Nanobody variants against a Bacteroidales WYL domain-containing protein

The target was a WYL domain-containing protein from Bacteroidales, possibly a single domain of it: MYINKLTASERIVIRANEDHKHYLKSLPLHHSQRLIEDYGEYADFELYLSPTYDFIMKLHHIGAMIEVISPASLRKEMKGWISDIYELYKND

The starting nanobody, numbered sequentially along its chain, was: QVQLVESGGGLVQAGGSLRLSCAASGFSSSARISYWYRQAPGKEREWVAAIEYFGGSTEYADSVKGRFTISRDNAKNTVYLQMNSLKPEDTAVYYCYVEGVRPYWGQGTQVTVSA

Folding the sequences together gives this model.
């Protein structure tokens, strides 16, 4: 299997909740970050980059205040990391 | 349950080659960095090579540059260490180490390089 995800620069869309959208406006995650639209209760931003390990960890640090809307491959990786954490606690 | 299983170790003459494998299971994310470490008898464990899953960025210890190649097969969840031009100094237990949601270590595989 060859590289089949997250290896080339991609358009990434993230949704920030009402509180966190203000942080993203003042301190962008990447120099390519642009506001798509502010809906009030949340705002959508686009970025153009190839996600690295460090970028993915940065998104996880923000936690539930943001959601990756696209691409689907990045959404899947976000879910996978959360599932790996869940496995540490699942038998409690 | 996360498991890391090394294989491919053995006895080889100086100048020879071996390919080590580290098969990973139990991960749901591919967001991780995989490493090879080695420990010779009476010596401290030392880092050998690293590969980042995304982008495939690699790094090597100076002592193995040009002789060892780290690679991965994403479909098999397996990381490899191709060791060429082996020297007696490369004799060690080789450990797979993965930095995922937390650190994970394999049990190691013995590599012995005879003169």
């Amino acid at each position: 299997m060859y590289i089949n995800k997250l290896t080339a620069s991609e358009r990434i869309v993230i949704r920030a909740n009402e509180d966190h959208k203000h942080y993203l406006k003042s301190l962008p995650l990447h120099h390519s970050q642009r506001l798509i639209e502010d809906y009030g209760e949340y705002a959508d931003f686009e970025l153009y980059l190839s996600p690295t390990y460090d970028f993915i960890m940065k998104l996880h640090h923000i936690g539930a205040m943001i959601e990756v809307i696209s691409p689907a491959s990045l959404r899947k990786e976000m879910k996978g990391w959360i599932s790996d954490i869940y496995e540490l606690y699942k038998n409690d | 349950q996360v498991q890391l299983v090394e294989s491919g170790g053995g006895l080889v003459q100086a100048g020879g080659s071996l390919r080590l494998s580290c098969a990973a299971s139990g991960f749901s994310s591919s967001a991780r960095i995989s490493y090879w470490y080695r420990q010779a008898p009476g010596k401290e464990r030392e880092w050998v090579a690293a590969i980042e899953y995304f982008g495939g960025s690699t790094e090597y210890a100076d002592s193995v540059k040009g002789r060892f190649t780290i690679s991965r097969d994403n479909a098999k969840n397996t990381v490899y260490l191709q060791m060429n031009s082996l020297k007696p100094e490369d004799t060690a237990v080789y450990y797979c180490y993965v930095e995922g949601v937390r650190p994970y270590w394999g049990q190691g595989t013995q590599v012995t390089v005879s003169a």

All structures and outcomes here come from computed predictions, not from measurements of binding.

The first variant, F27Q+S29L, scored far below the starting sequence. Both changes lay in CDR1, where F27 had only grazed target D84. S29 had hydrogen-bonded to target E77, rested against G80 and W81, and bonded through its backbone to D84. The variant could not be placed reliably on the target. Leucine lacks serine's hydroxyl, a plausible cause, although F27Q may have contributed.

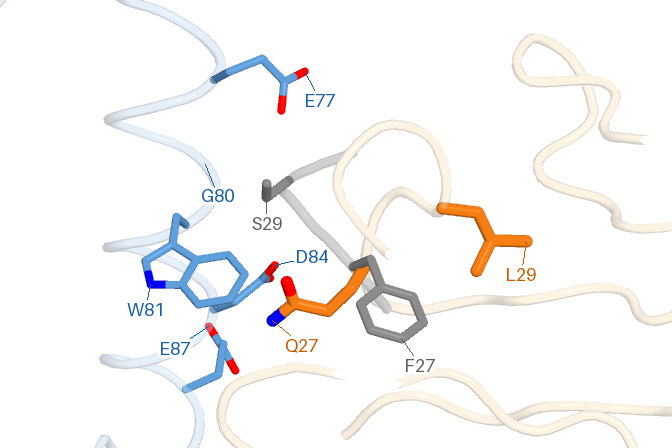
F27Q+S29L laid onto the earlier pose near target E77, G80, W81 and D84, with old side chains gray, new ones orange and target residues blue. Here and below, any dashes link polar atoms that lie close in one sampled model; the discussion ignores those that don't recur across predictions.

E99Y, in CDR3, was predicted to diminish binding. The glutamate had made only marginal contact with target Y53, and with tyrosine there no dependable pose emerged. So small a contact does not explain the loss.

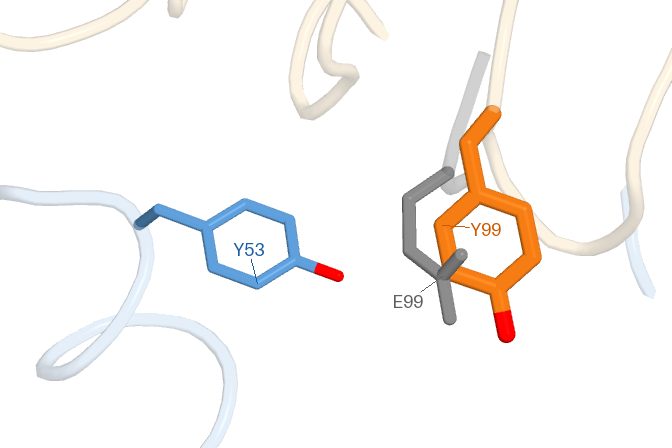
E99Y beside target Y53.

With S30D+F54Q, the modelled interface improved and the pose shifted. In CDR1, D30 kept the backbone hydrogen bond to target E77 but traded serine's side-chain bond for a nearby like charge. In CDR2, F54 had packed against target L6, T52, I56 and E77, whereas Q54 only brushed T7, E10, S50, P51 and T52. Neither exchange looked favorable locally, but binder A31 gained packing and a backbone hydrogen bond with E77, so the benefit may have come from the new seating. Neither change could be credited alone, and both entered the parent sequence.

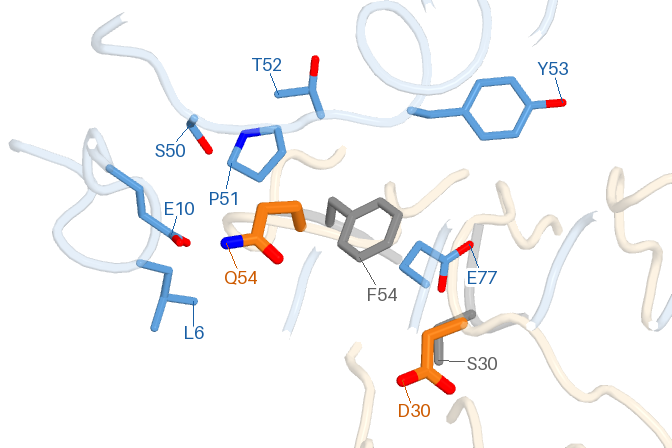
S30D+F54Q with target L6, S50, P51, T52 and E77.

S28Y+S29R was expected to be a much weaker binder than this new parent sequence. Binder S28 had lain against target G80, with its backbone bonded to D84, and S29 had sat against the same helix. No convincing complex formed in the model. Glycine lets a partner come very close to a helix, so these long side chains probably lacked room.

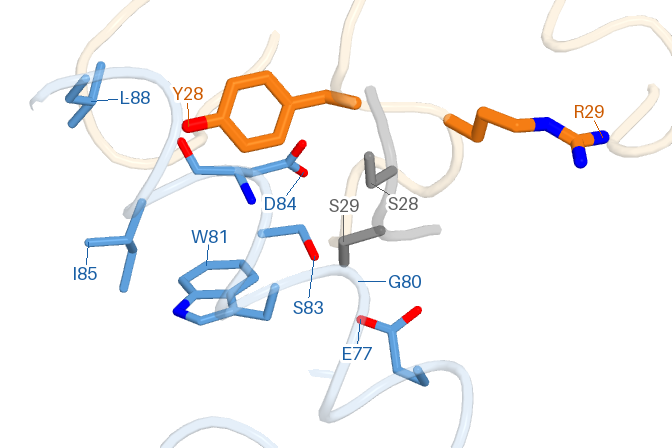
S28Y+S29R overlaid on the earlier pose by target E77, G80, W81 and D84.

S29K alone was predicted to bind far worse. Lysine might seem suited to the acidic target residues E77 and D84, yet the serine's contacts gave way to no reliable arrangement. This isolated position 29 as sensitive and suggested that fit mattered more there than complementary charge.

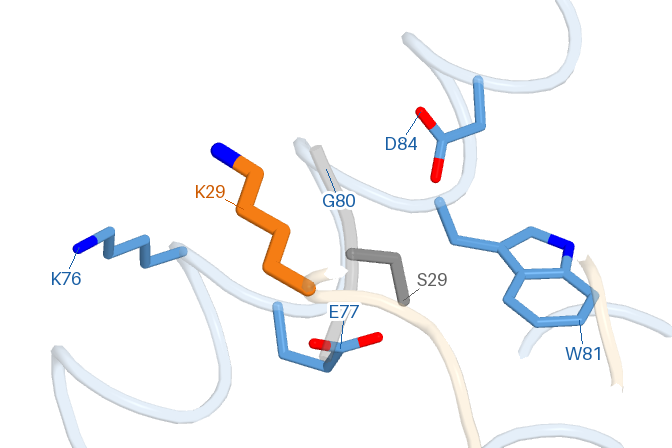
S29K on the earlier pose, among target E77, G80, W81 and D84.

The modelled interface deteriorated sharply with S29N+G100V, leaving the nanobody's position uncertain. Asparagine can form hydrogen bonds, but may have been too large for the place S29 held against target G80 and W81. Valine also added a branched side chain in CDR3, where G100 had skimmed target Y53 and W81. Either could have been responsible.

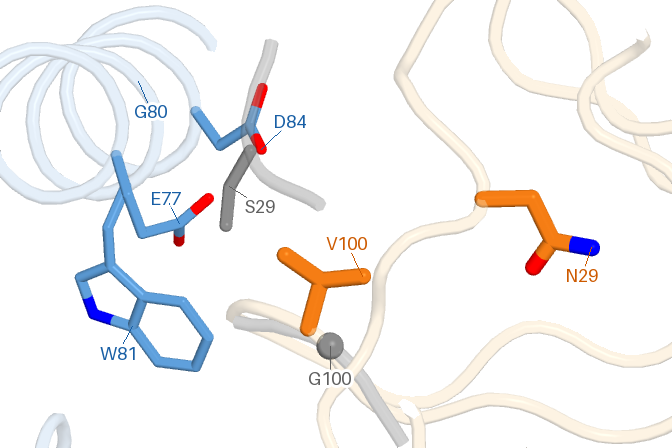
S29N+G100V superimposed on the earlier pose near target E77, W81 and D84.

S28H+S29Y scored well below the parent sequence. Rings replaced both serines that had nestled against target G80 and bonded to D84, and no trustworthy pose was found. Crowding against the helix was again a reasonable inference.

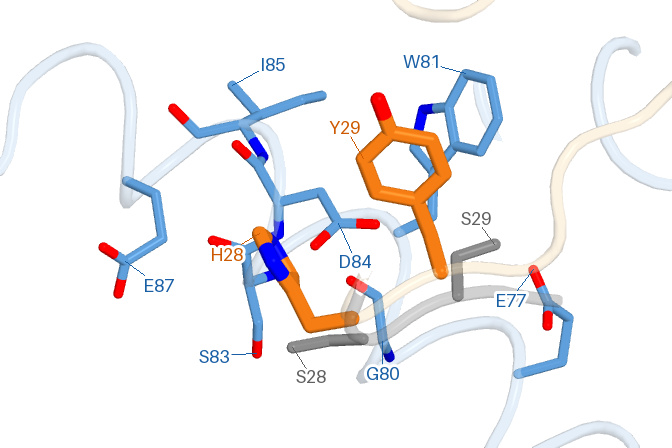
S28H+S29Y laid over the earlier pose beside target G80, W81 and D84.

S28Y+R32I was predicted to diminish binding greatly. Besides enlarging the residue next to target G80, it removed a charged CDR1 side chain that had lightly touched target Y53. The binding mode became unresolved even with S29 intact, though the two changes could not be separated.

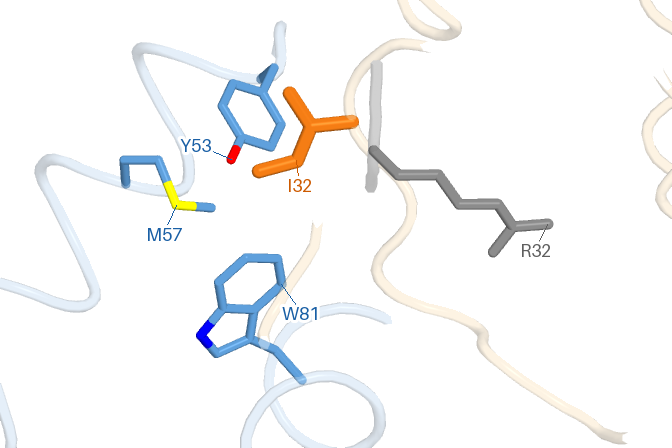
R32I on the earlier pose near target Y53, M57 and W81.

D30I was expected to make a far weaker binder. Isoleucine kept the backbone hydrogen bond to target E77 and removed the like charge, but the pose moved and binder A31 lost its packing on E77. Since serine and aspartate had both been accommodated, a small polar residue may seat this loop better than a branched hydrophobic one.

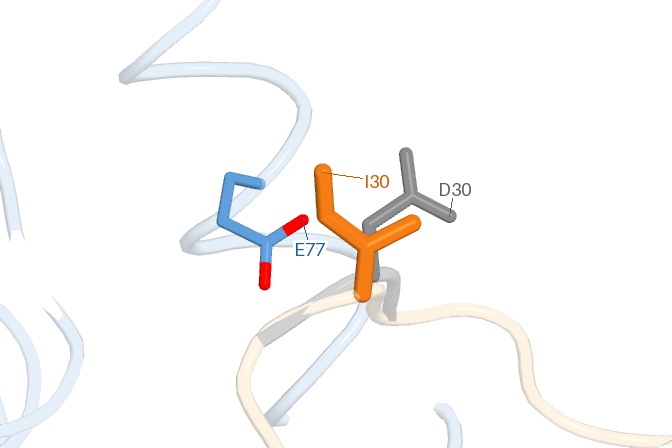
D30I next to target E77.

For F27K, the modelled interface deteriorated severely. Phenylalanine had been only in glancing contact with target D84, and placing a positive charge there yielded no credible pose. The contacts do not account for this, but F27 may support the shape of CDR1, which would also fit the variant containing F27Q.

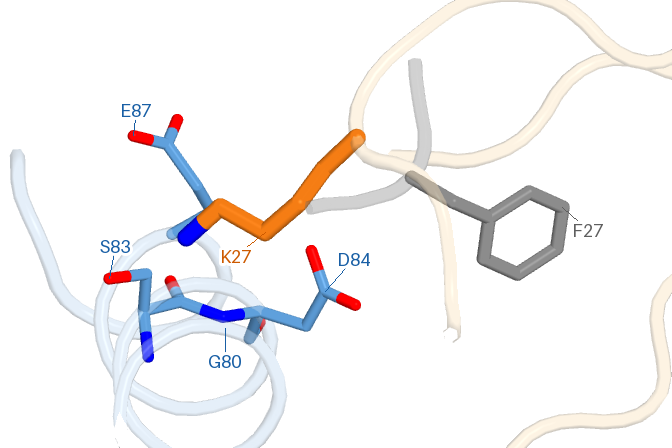
F27K overlaid on the earlier pose near target G80, S83, D84 and E87.

G26I+S28R was predicted to bind much worse. Binder G26 had been at the fringe of target D84 and S28 close against G80, and the variant had no well-defined placement. Lost glycine flexibility, arginine's bulk or both may have disturbed the loop.

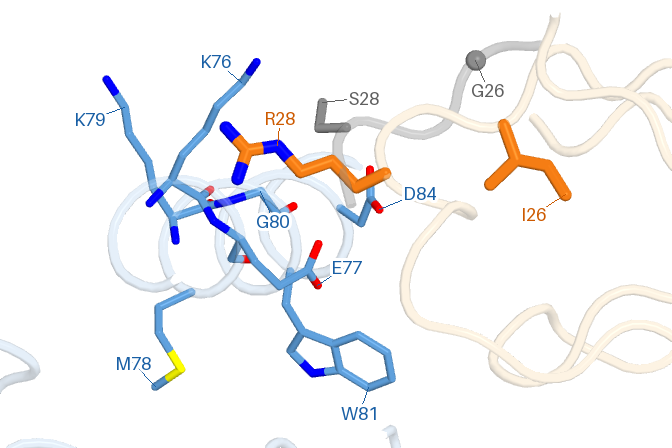
G26I+S28R on the earlier pose along target E77, G80, W81 and D84.

Q54F+V101P scored far below the parent sequence, and its pose was not reliably determined. It restored the CDR2 phenylalanine in place of a loosely contacting glutamine and replaced the CDR3 valine that had packed on target W81, D84 and I85. Because F54 had been compatible with the starting pose, the backbone constraint of proline was the likelier cause, though it was not tested alone.

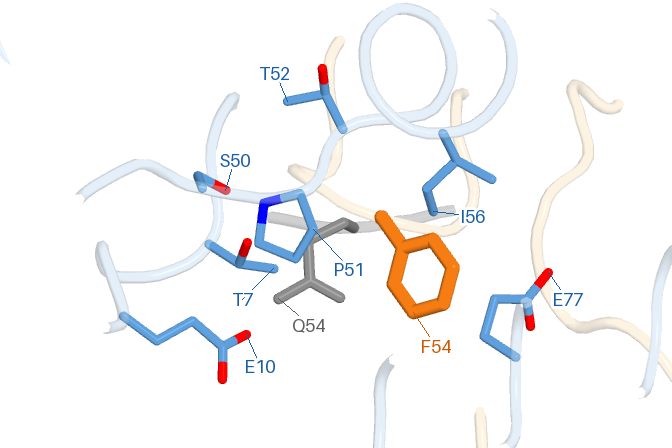
Q54F near target T7, S50, P51, T52 and I56.

I33V+G100E was expected to be a considerably weaker binder. Valine shortened the CDR1 side chain that had packed on target Y53, while glutamate added bulk and charge beside target Y53 and W81. The model settled on no clear arrangement, and either change might have upset the fit against these aromatic residues.

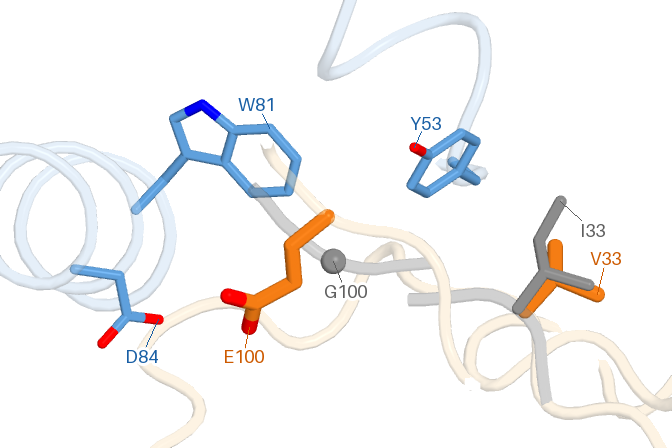
I33V+G100E superimposed on the earlier pose by target Y53, W81 and D84.

S28D+I33G was predicted to diminish binding steeply, again without a dependable pose. Aspartate put a negative charge where S28 had approached target D84, and glycine removed the side chain that had leaned on target Y53. Repulsion and lost packing were both plausible.

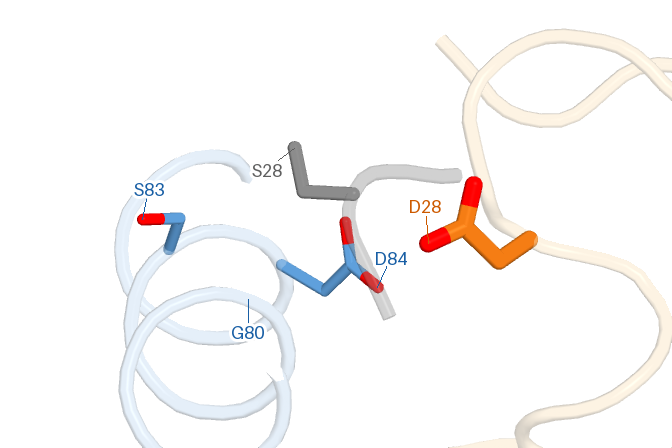
S28D laid onto the earlier pose beside target G80, S83 and D84.

G55S+G56S, in CDR2, scored about level with the parent sequence and was not carried forward. The backbone hydrogen bond at binder position 55 moved from target T7 to N4, and the faint contact at position 56 moved from L6 to N4. Similar contacts were apparently exchanged with no net benefit.

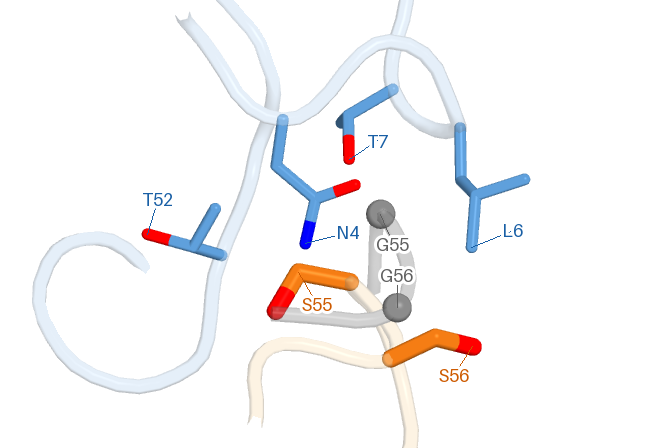
G55S+G56S with target N4, L6 and T7.

G56Y was predicted to boost binding and joined the parent sequence. Where glycine had scarcely reached target L6, tyrosine packed against T7, and binder Q54 gained a hydrogen bond to target S50. The ring probably supplied contact surface that glycine and serine could not, and may have steadied CDR2.

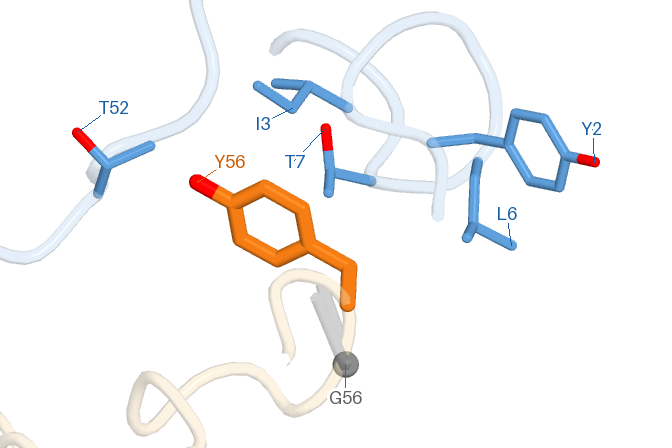
G56Y among target Y2, I3, L6, T7 and T52.

The best design, S30D+F54Q+G56Y, scored far above the start, although its predicted interface was only moderately confident. Its sequence was: QVQLVESGGGLVQAGGSLRLSCAASGFSSDARISYWYRQAPGKEREWVAAIEYQGYSTEYADSVKGRFTISRDNAKNTVYLQMNSLKPEDTAVYYCYVEGVRPYWGQGTQVTVSA

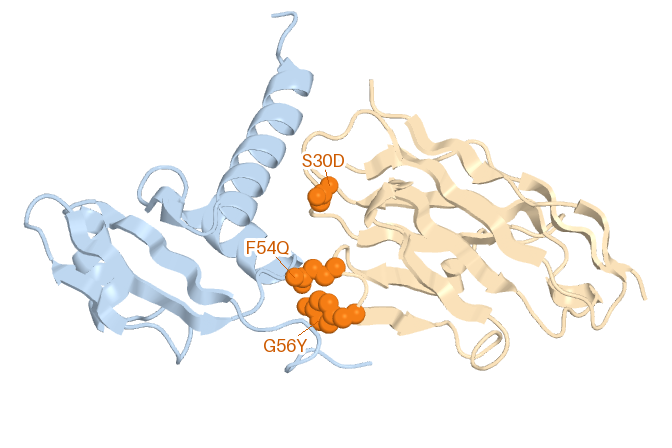
The whole final complex, with the target pale blue, the binder pale orange and the changed side chains as orange spheres.

Overall, the predictions favored a compact CDR1 against the target helix bearing E77, G80, W81 and D84. That meant serines at binder positions 28 and 29, a small polar residue at 30, and A31 tucked against target I56, E77 and W81. They also favored keeping the hydrophobic side chains of binder I33, on target Y53, and V101, on target W81 and I85, although both were changed only in pairs.

In CDR2, the favored design had polar Q54 bonded to target S50 and aromatic Y56 on target T7. Untested positions carried the rest of the interface. Binder E52 packed on target Y53 and bonded to its backbone, binder Y53 bonded to the backbone of target P51 and lay against target T52, Y53 and I56, and binder R102 rested on target L88.

The predictions disfavored larger side chains at binder positions 28 and 29, even positive ones facing the acidic helix, as well as isoleucine at 30 and the replacements tried for F27 and E99. Pairs that altered G100 also scored poorly. Added bulk was favored only at position 56, where CDR2 met the target's N-terminal loop.